The binder covers a mixed surface on the target, a core-binding (CB) domain-containing protein. One part is the loop Gly31 to Arg36, largely small and nonpolar around Asn32. Beside it runs a helix carrying the acidic residues Asp48, Glu51 and Asp54 and ending near Ser55. Next come the loop Leu56 to Glu59, then Pro61 and Tyr64. The binder is an antibody Fv, with chains VH and VL, numbered sequentially along each chain.

Target sequence: MTNQKMAYAFEEAAEQCGYSIRTLKQHVADGNLAARYANTKGVIRREDLAEWLDSLPAESPEKYTPATITRDVG

Starting design: VH: QVQLVESGPALVKPTQTLTLTCSFSGFSLSESGTRISWIRQPPGKALEWLALILRSDLKQYSSSLKTRLTISKDTSKSQVVLTMTNMDPVDTATYYCARVSKLSSEGTWAFDLWGRGTLVTVSS VL: QPVLTQPPSASGTPGQRVTISCSGSSSNIGGYYVSWYQQVPGTAPKLLIYGNNERPSGVPDRFSGSKSATSASLAISGLQSEDEADYYCAARDVRRIFQNVFGGGTKLTVL

This is the structural model for those sequences.
Amino acid sequence: MTNQKMAYAFEEAAEQCGYSIRTLKQHVADGNLAARYANTKGVIRREDLAEWLDSLPAESPEKYTPATITRDVG
Amino acid sequence: QVQLVESGPALVKPTQTLTLTCSFSGFSLSESGTRISWIRQPPGKALEWLALILRSDLKQYSSSLKTRLTISKDTSKSQVVLTMTNMDPVDTATYYCARVSKLSSEGTWAFDLWGRGTLVTVSS
Amino acid sequence: QPVLTQPPSASGTPGQRVTISCSGSSSNIGGYYVSWYQQVPGTAPKLLIYGNNERPSGVPDRFSGSKSATSASLAISGLQSEDEADYYCAARDVRRIFQNVFGGGTKLTVL
């Protein structure tokens, strides 16, 4: 039996939500998922992970892959 | 009762910084599923999305304008502020703040409430 | 430059059915919900359709939406003079799950 943590390392967040670490890191880089840094190690607050999951689309995006997802050039 | 109201200077000179405040009532940003966005519309032209801010303080910006935009919030005052640097006559537009809400449990999001807009004119 | 493409204009006579198309890609319409906004000249936009085909309270059922592959369509049946407005589609992008991109807008004229 484990208590629910206030924040997760990327490894833990992946276990909690069912997505890979790579997916979570890409969404942080794209500005979709909030991460916090006390040092170089990022954590994701439980409430921010929940908000991110709630915001995901209900339909699978067709023909997208991590390799084809690019950040907008600004 | 539920509304958003844009503040706004009517006239800005080129190169100056625009600051707009969205004051909202009847809802709170601390509520799950509520976000505030800025959109502009040059006279006679299409809507252009600018920026968005969430309860988590996560922010997103138009990719073409992100170096010029800053969005922030003051939850205690029910306000969201947009600043846009280095204004140019092409930035003349009506600026709107709008609420983005989750309208179904399946994660359908839309701009469900709009302010009346504020005209910003940039001229020398 | 709008990511979503709409015809710049459309027209019809009262009582007719008019459709307005919105073309996107697999990164937006192909995997995400579409919303539509009506903007009567001189006013702020208002939400007309969300979730591809859902109407908010107060929107008449003669407005309907649909989506197929990477395209969406707004249909207005029983066209009325007050339907003369600009119409915008919007959809999210796979990389930016909190924002919508807008189409270029369609000016609907009722003849």

All structures and binding outcomes here are computed predictions of interface quality, with no experiment behind them.

In the starting design, VH sets Arg55 against Asp48 and Glu51, Leu58 against the Gly31 to Ala34 stretch, and Lys102 against Asp54. VL lays Tyr32 and Tyr33 on Pro57 and Ala58, while its CDR-L3 reaches Asn32 and Ser55. This design is the first incumbent; each variant is compared with the incumbent of the moment and replaces it only if predicted to bind better.

## R55E (VH) with R96K (VL)

If this binder is edited by R55E in CDR-H2 of VH and R96K in CDR-L3 of VL, it is predicted to bind the target less strongly. In the incumbent, VH Arg55 forms salt bridges with target Asp48 and Glu51, and VL Arg96 forms one with Asp72. The variant's pose is too uncertain to read new contacts. Glu55 would probably repel the two acids, whereas Lys96 keeps its positive charge, but the pair leaves their shares unresolved. The incumbent stays.

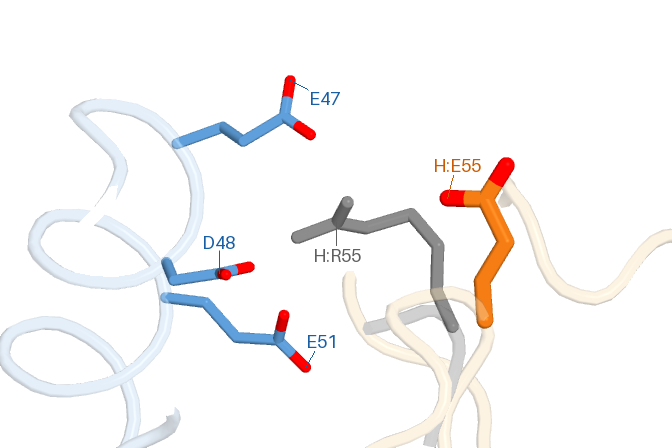
VH R55E laid onto the earlier design's pose, with the old side chain gray, the new one orange and target residues Glu47, Asp48 and Glu51 blue. The close-ups each come from a single predicted structure, whose polar contacts are dashed; the description keeps to bonds found in a majority of the models.

## G31Y with F98S (VL)

The computed binding call for G31Y in CDR-L1 and F98S in CDR-L3, both in VL, is a loss. Gly31 lies only lightly against target Pro57, Glu59, Ser60 and Pro61, while Phe98 packs against Asn32 and Ser55. No reliable placement emerges for either new side chain. Serine is likely too small to replace the packing of phenylalanine, though the effect of Tyr31 cannot be separated from it. The incumbent is retained.

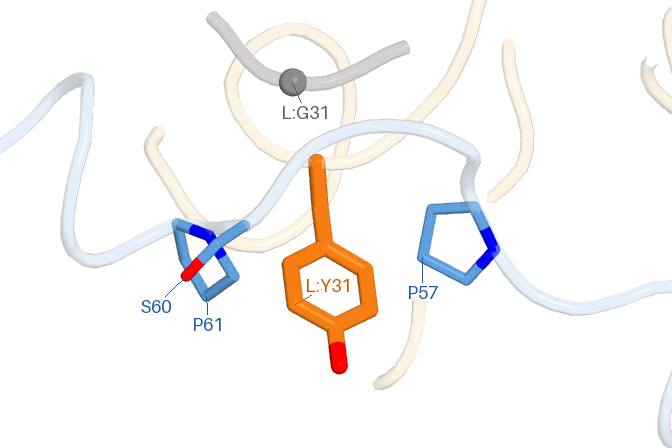
VL G31Y beside target residues Pro57, Ser60 and Pro61.

## R95W (VL)

R95W in CDR-L3 of VL, when compared with the incumbent, produces looser predicted binding. The backbone of Arg95 hydrogen-bonds to target Asn32, a contact that does not depend directly on the side chain. The model does not settle on a trustworthy arrangement for Trp95. One plausible reading is that the bulky, uncharged ring is poorly accommodated here. The incumbent is unchanged.

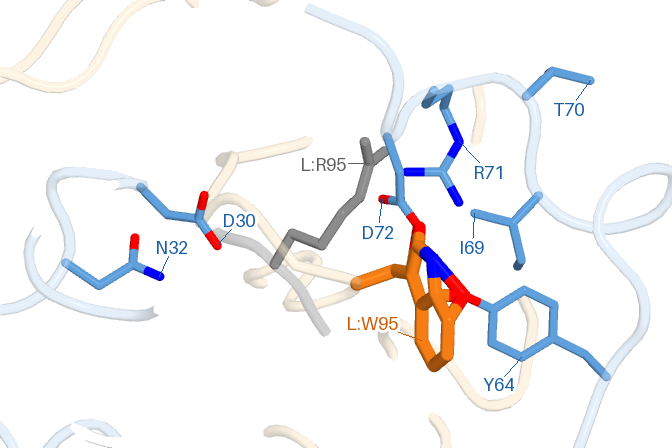
VL R95W with target residues Asp30, Asn32, Tyr64, Ile69, Thr70, Arg71 and Asp72.

## L54G with L58M (VH)

Grafting L54G and L58M, both in CDR-H2 of VH, onto the incumbent is predicted to loosen its grip on the target. Leu54 rests against target Glu51, and Leu58 packs along Gly31, Asn32, Leu33 and Ala34. The variant's interface is not predicted firmly enough to trace. Glycine removes the side chain at 54, while methionine stays hydrophobic at 58, so lost packing at 54 may contribute; the pair does not prove it. The incumbent holds.

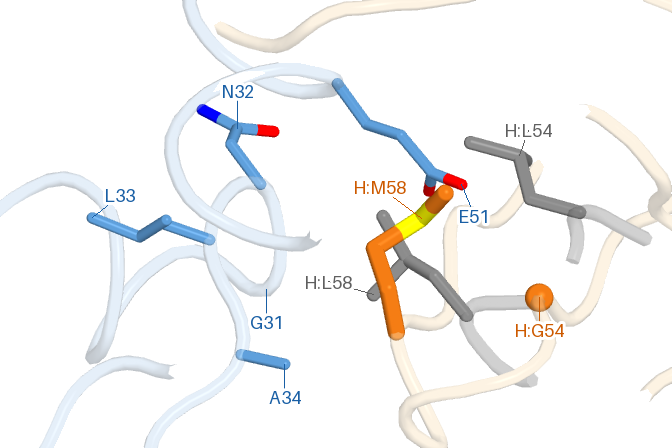
VH L58M and L54G with target residues Gly31, Asn32, Leu33, Ala34 and Glu51.

## S26T (VL)

S26T in CDR-L1 of VL is predicted to leave binding to the target about unchanged. Ser26 sits at the margin, with only a faint contact to target Glu62, and Thr26 has no lasting contact at all. The swap is between two small, hydroxyl-bearing residues, which fits the flat result. With no gain to carry forward, the incumbent remains.

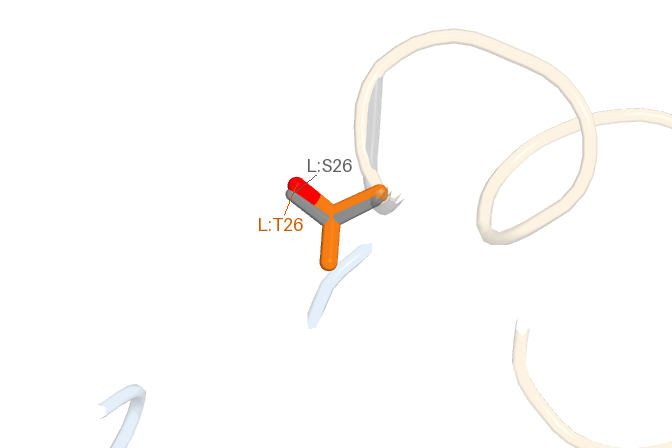
VL S26T, the old binder laid onto the new pose, with no target residue close enough to be drawn.

## Y32N (VL)

Computed for Y32N in CDR-L1 of VL: tighter binding to the target. Tyr32 packs on target Pro57, whereas Asn32 only grazes it. The pose shifts, and two other VL contacts disappear: the salt bridge from Lys67 to Glu59 and the packing of Ile97 on Ser55. The listed contacts therefore do not explain the gain, which may come from the altered pose. Y32N is carried forward in a new incumbent.

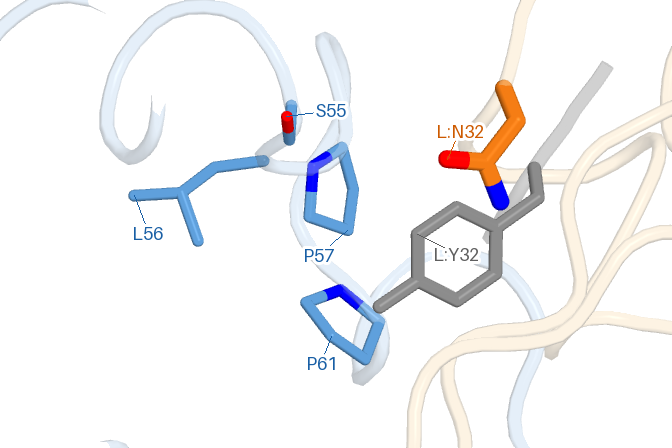
VL Y32N with target residues Ser55, Leu56, Pro57 and Pro61.

## W109Y (VH) with Q99A (VL)

If this binder is edited by W109Y in CDR-H3 of VH and Q99A in CDR-L3 of VL, it is predicted to bind the target more strongly. Trp109 has only loose contact with target Asp54 and Ser55; Tyr109 hydrogen-bonds to Asp54. VL Ala99 packs on Val73, where Gln99 had no stable contact.

The pose moves again. VL Lys67 regains its salt bridge with Glu59, VL Arg95 forms one with Asp30, and VH Gln60 hydrogen-bonds to the backbone of Asp30. VH Arg55 loses its salt bridge with Asp48 but also moves away from the like charge of Arg45. Tyrosine's polar hydroxyl probably suits this acidic edge, but the gain belongs to the pair. Both substitutions enter the incumbent.

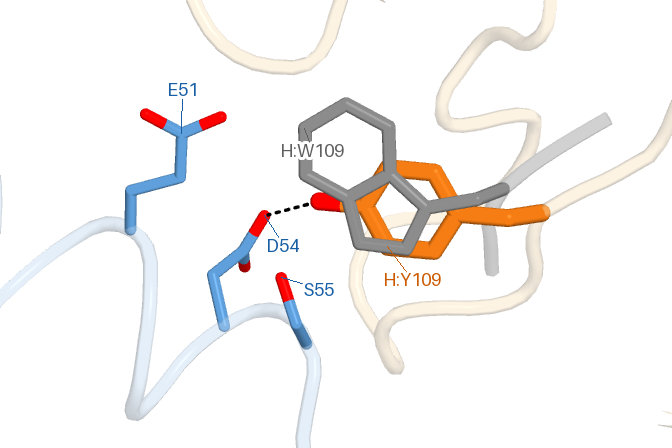
VH W109Y with target residues Glu51, Asp54 and Ser55.

## N100T (VL)

The predicted binding call for N100T in CDR-L3 of VL is essentially no change. Neither Asn100 nor Thr100 keeps a steady contact with the target. Exchanging one modest polar side chain for another, away from any firm contact, would be expected to matter little. The incumbent is kept.

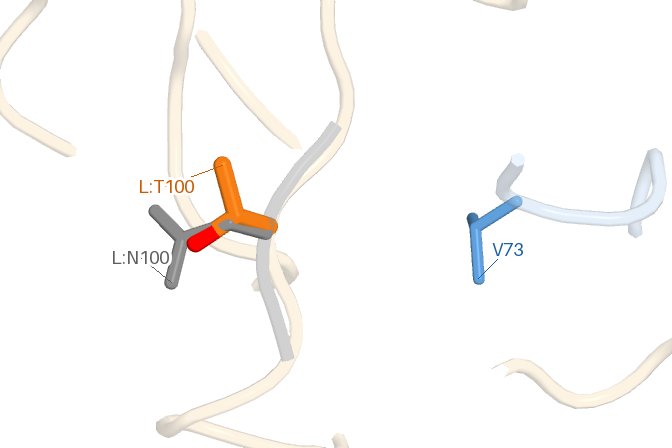
VL N100T with target residue Val73.

## R35Y with L58E (VH)

R35Y in CDR-H1 and L58E in CDR-H2, both in VH, when compared with the incumbent, produce much looser predicted binding. Arg35 hydrogen-bonds to target Ser55, and Leu58 packs against Gly31, Asn32, Leu33 and Ala34. The new interface cannot be placed with confidence. A negative charge at 58 is probably costly beside this largely nonpolar stretch, but the loss of Arg35 may also count. The incumbent stands.

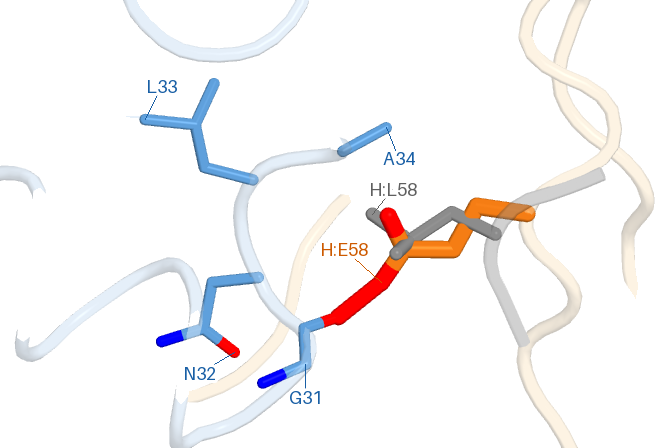
VH L58E with target residues Gly31, Asn32, Leu33 and Ala34.

## A110G (VH) with G31A (VL)

Grafting A110G in CDR-H3 of VH and G31A in CDR-L1 of VL onto the incumbent is predicted to improve its grip on the target. Residue 110 has no steady target contact before or after. At VL 31, glycine's light touch becomes backbone-to-backbone hydrogen bonds with target Ala58 and Glu59, plus packing on Pro61.

With a shifted pose, VH Arg35 gains a salt bridge with Glu51, and VL Asn32 and Val94 pack on Pro57. In exchange, VH Gln60 and Tyr109 lose their hydrogen bonds to Asp30 and Asp54, and Lys102 loses its packing on Asp54. Alanine's small methyl group plausibly adds contact without crowding, though A110G cannot be excluded as a contributor. Both changes are carried forward.

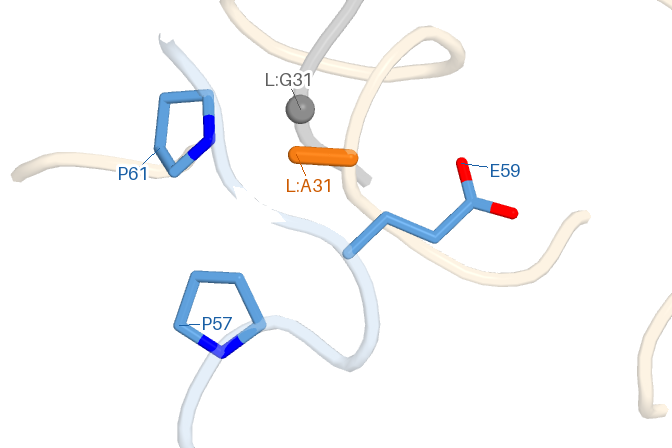
VL G31A with target residues Pro57, Glu59 and Pro61.

## G30P with F98D (VL)

G30P in CDR-L1 and F98D in CDR-L3, both in VL, are predicted to weaken binding to the target greatly. Gly30 makes marginal contact with target Glu59, while Phe98 packs on Asn32 and Ser55. Neither replacement has a dependable modelled position. Aspartate gives up an aromatic surface for a charge, a likely liability at 98, but proline's rigidity at 30 could also disturb the loop. The incumbent is unaltered.

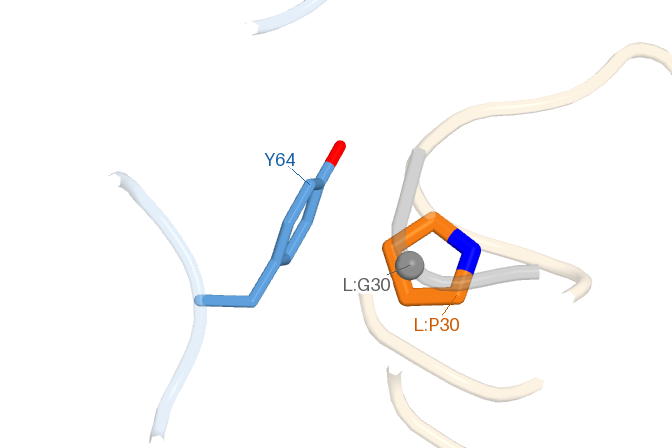
VL G30P with target residue Tyr64.

## Y33L (VL)

Computed for Y33L in CDR-L1 of VL: weaker binding to the target. Tyr33 packs on target Ala58; Leu33 packs on Glu59 instead. Nearby, VL Ala31 loses its backbone hydrogen bonds to Ala58 and Glu59 and its packing on Pro61. VH regains contacts from Gln60 to the backbone of Asp30, and from Lys102 and Tyr109 to Asp54, yet the overall prediction falls. A likely factor is that leucine's nonpolar side chain is a poor match for charged Glu59. The incumbent persists.

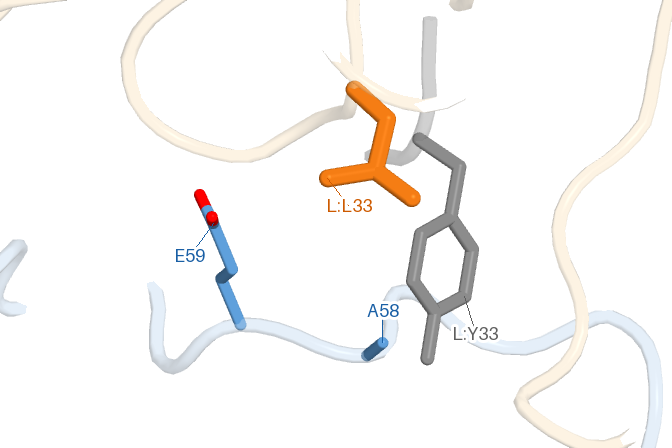
VL Y33L with target residues Ala58 and Glu59.

## F98H with N100T (VL)

If this binder is edited by F98H and N100T, both in CDR-L3 of VL, it is predicted to bind the target more strongly. Phe98 packs on target Asn32 and Ser55. His98 keeps the packing on Asn32, gives up Ser55 and adds a side-chain hydrogen bond to the backbone of Asn32. Residue 100 still lacks a steady contact.

In VH, Arg55 recovers its salt bridge with Asp48 and Lys102 its packing on Asp54, while Leu54 leaves Glu51. Histidine is both aromatic and polar, which may suit Asn32. N100T alone was neutral on an earlier incumbent, so F98H is the likelier source of the gain, without being isolated. Both join the incumbent.

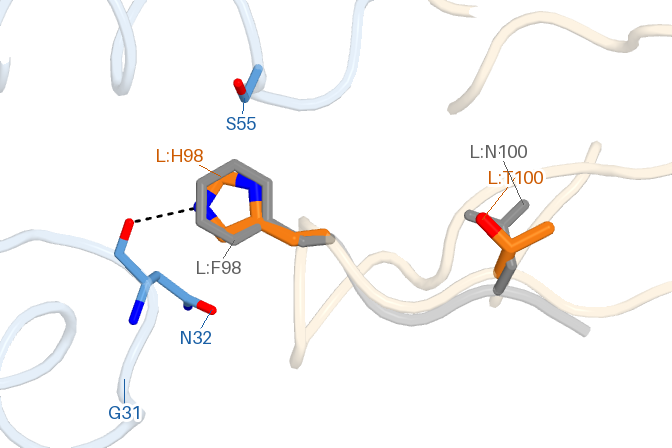
VL F98H and N100T with target residues Gly31, Asn32 and Ser55.

## R35Y (VH)

The predicted binding call for R35Y in CDR-H1 of VH, now tested alone, is a loss. Arg35 forms a salt bridge with target Glu51 and a hydrogen bond to Ser55; Tyr35 has no steady contact. VL Arg92 also loses its hydrogen bond to the backbone of Ser55 and its packing there, while VL Ile97 gains packing on Trp52. Tyrosine cannot supply the positive charge that pairs with Glu51, a probable reason for the decline. The incumbent is retained.

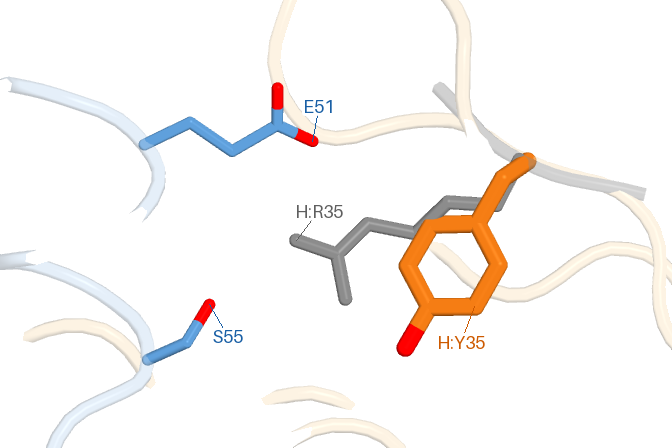
VH R35Y with target residues Glu51 and Ser55.

## S26A (VL)

S26A in CDR-L1 of VL, when compared with the incumbent, produces roughly equivalent predicted binding. In the present pose Ser26 packs on target Tyr64, and Ala26 does the same. The hydroxyl group therefore appears dispensable here. The incumbent does not change.

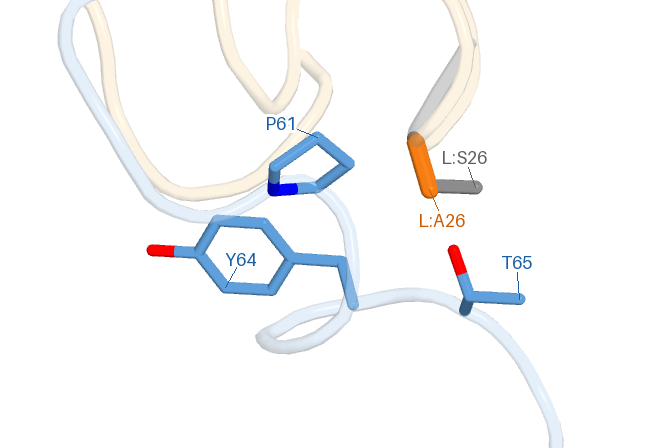
VL S26A with target residues Pro61, Tyr64 and Thr65.

## N32Y with A99Q (VL)

Grafting N32Y in CDR-L1 and A99Q in CDR-L3, both in VL, onto the incumbent is predicted to loosen its grip on the target severely. Asn32 packs on target Pro57. Tyr32 does more on paper, packing on Leu56 and Pro57 and hydrogen-bonding to the backbone of Ser55. VH Ser56 also gains a backbone hydrogen bond to Arg36, and residue 99 has no steady contact either way. These contacts do not explain the drop, and the pair hides which substitution matters more. The incumbent remains.

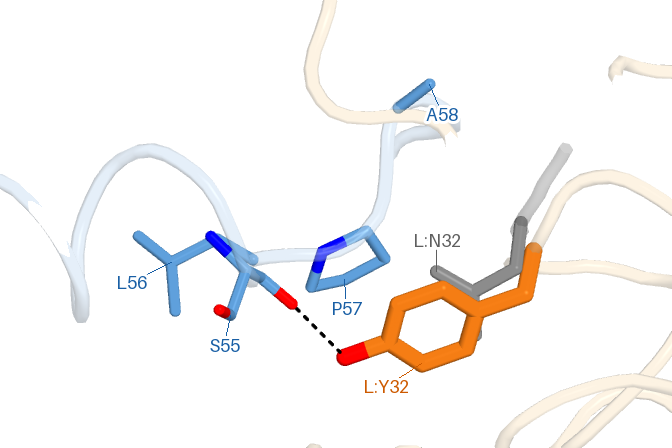
VL N32Y, from the variant with A99Q, beside target residues Ser55, Leu56, Pro57 and Ala58.

## Y109W (VH) with N32Y (VL)

Y109W in CDR-H3 of VH and N32Y in CDR-L1 of VL are predicted to weaken binding to the target. Tyr109 hydrogen-bonds to target Ser55; Trp109 instead hydrogen-bonds to the backbone of Asp54. Tyr32 again reaches the Ser55 backbone, Leu56 and Pro57, and VH Ser56 gains its backbone hydrogen bond to Arg36. VL Arg95, however, loses the backbone hydrogen bond to Asn32, which may account for part of the loss. The two substitutions cannot be ranked, and the incumbent stays.

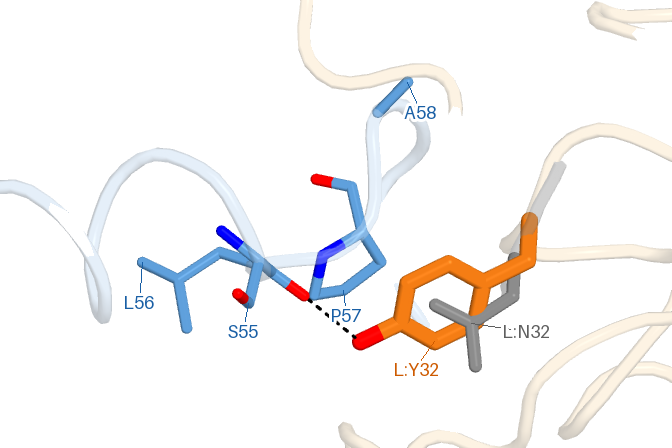
VL N32Y, from the variant with VH Y109W, beside target residues Ser55, Leu56, Pro57 and Ala58.

## L58Q (VH) with V94L (VL)

Computed for L58Q in CDR-H2 of VH and V94L in CDR-L3 of VL: weaker binding to the target. Leu58 packs on target Gly31, Asn32, Leu33 and Ala34. Gln58 hydrogen-bonds to the backbones of Gly31 and Leu33 but packs only on Leu33 and Ala34. At VL 94, both residues pack on Pro57 and Pro61.

VH Ser56 and Gln60 gain hydrogen bonds to Arg36 and the Asp30 backbone, and VL Arg95 packs on Asp30, but VH Arg55 loses its salt bridge with Asp48. Polar glutamine is probably a weaker match than leucine for the nonpolar part of this loop, though V94L may contribute. The incumbent is kept.

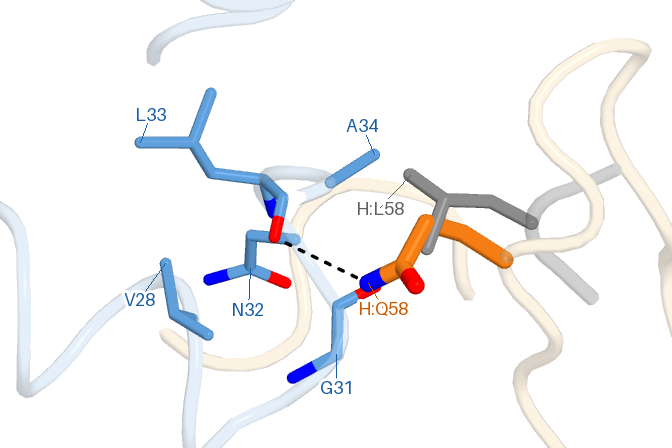
VH L58Q with target residues Val28, Gly31, Asn32, Leu33 and Ala34.

## Final design

The overall best is the incumbent formed with F98H and N100T. Relative to the start it carries W109Y and A110G in VH, and G31A, Y32N, F98H, Q99A and N100T in VL. It is predicted to bind far better than the starting design, with a confidently modelled interface.

Final design: VH: QVQLVESGPALVKPTQTLTLTCSFSGFSLSESGTRISWIRQPPGKALEWLALILRSDLKQYSSSLKTRLTISKDTSKSQVVLTMTNMDPVDTATYYCARVSKLSSEGTYGFDLWGRGTLVTVSS VL: QPVLTQPPSASGTPGQRVTISCSGSSSNIGANYVSWYQQVPGTAPKLLIYGNNERPSGVPDRFSGSKSATSASLAISGLQSEDEADYYCAARDVRRIHATVFGGGTKLTVL

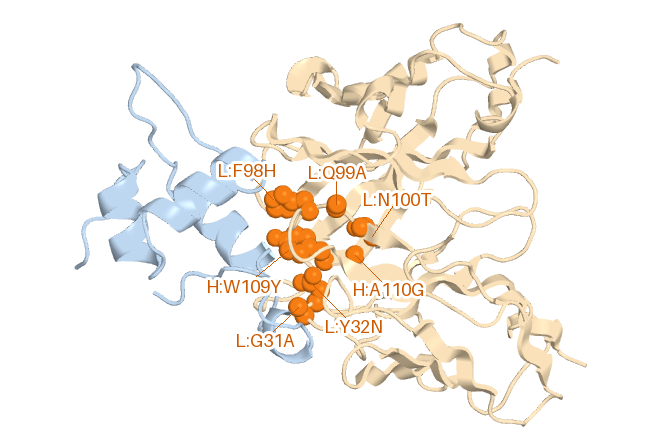
The whole final complex, with the target pale blue, the binder pale orange and the side chains that differ from the start shown as orange spheres.

## What this target asks of a binder

The predictions favor positive charge from VH against the target's acidic helix. Arg35 is the clearest case, since its replacement by tyrosine loses on its own. Arg55 faces Asp48 and Glu51, and reversing its charge accompanies a loss, though only in a pair. Lys102 meets Asp54 but is never varied.

VH 58 favors leucine against Gly31 to Ala34: methionine, glutamate and glutamine all appear in losing variants, each with a second substitution. VH 109 appears to favor tyrosine over tryptophan, again from paired evidence.

In VL, position 32 favors asparagine over tyrosine. The first exchange shows this alone, and both paired returns to tyrosine lose, even with added contacts. Contact count is thus an unreliable guide. Position 31 seems to want a small residue such as alanine, position 33 favors tyrosine over leucine, and position 95 disfavors tryptophan. Position 98 probably wants an aromatic side chain that can also hydrogen-bond, as histidine does; serine and aspartate both occur in losing pairs. Positions 26 and 100 tolerate small changes and offer little leverage.

The predictions advise against acidic side chains facing the acidic helix or the Gly31 to Ala34 loop, and against bulk added to the VL loops merely to gain contact.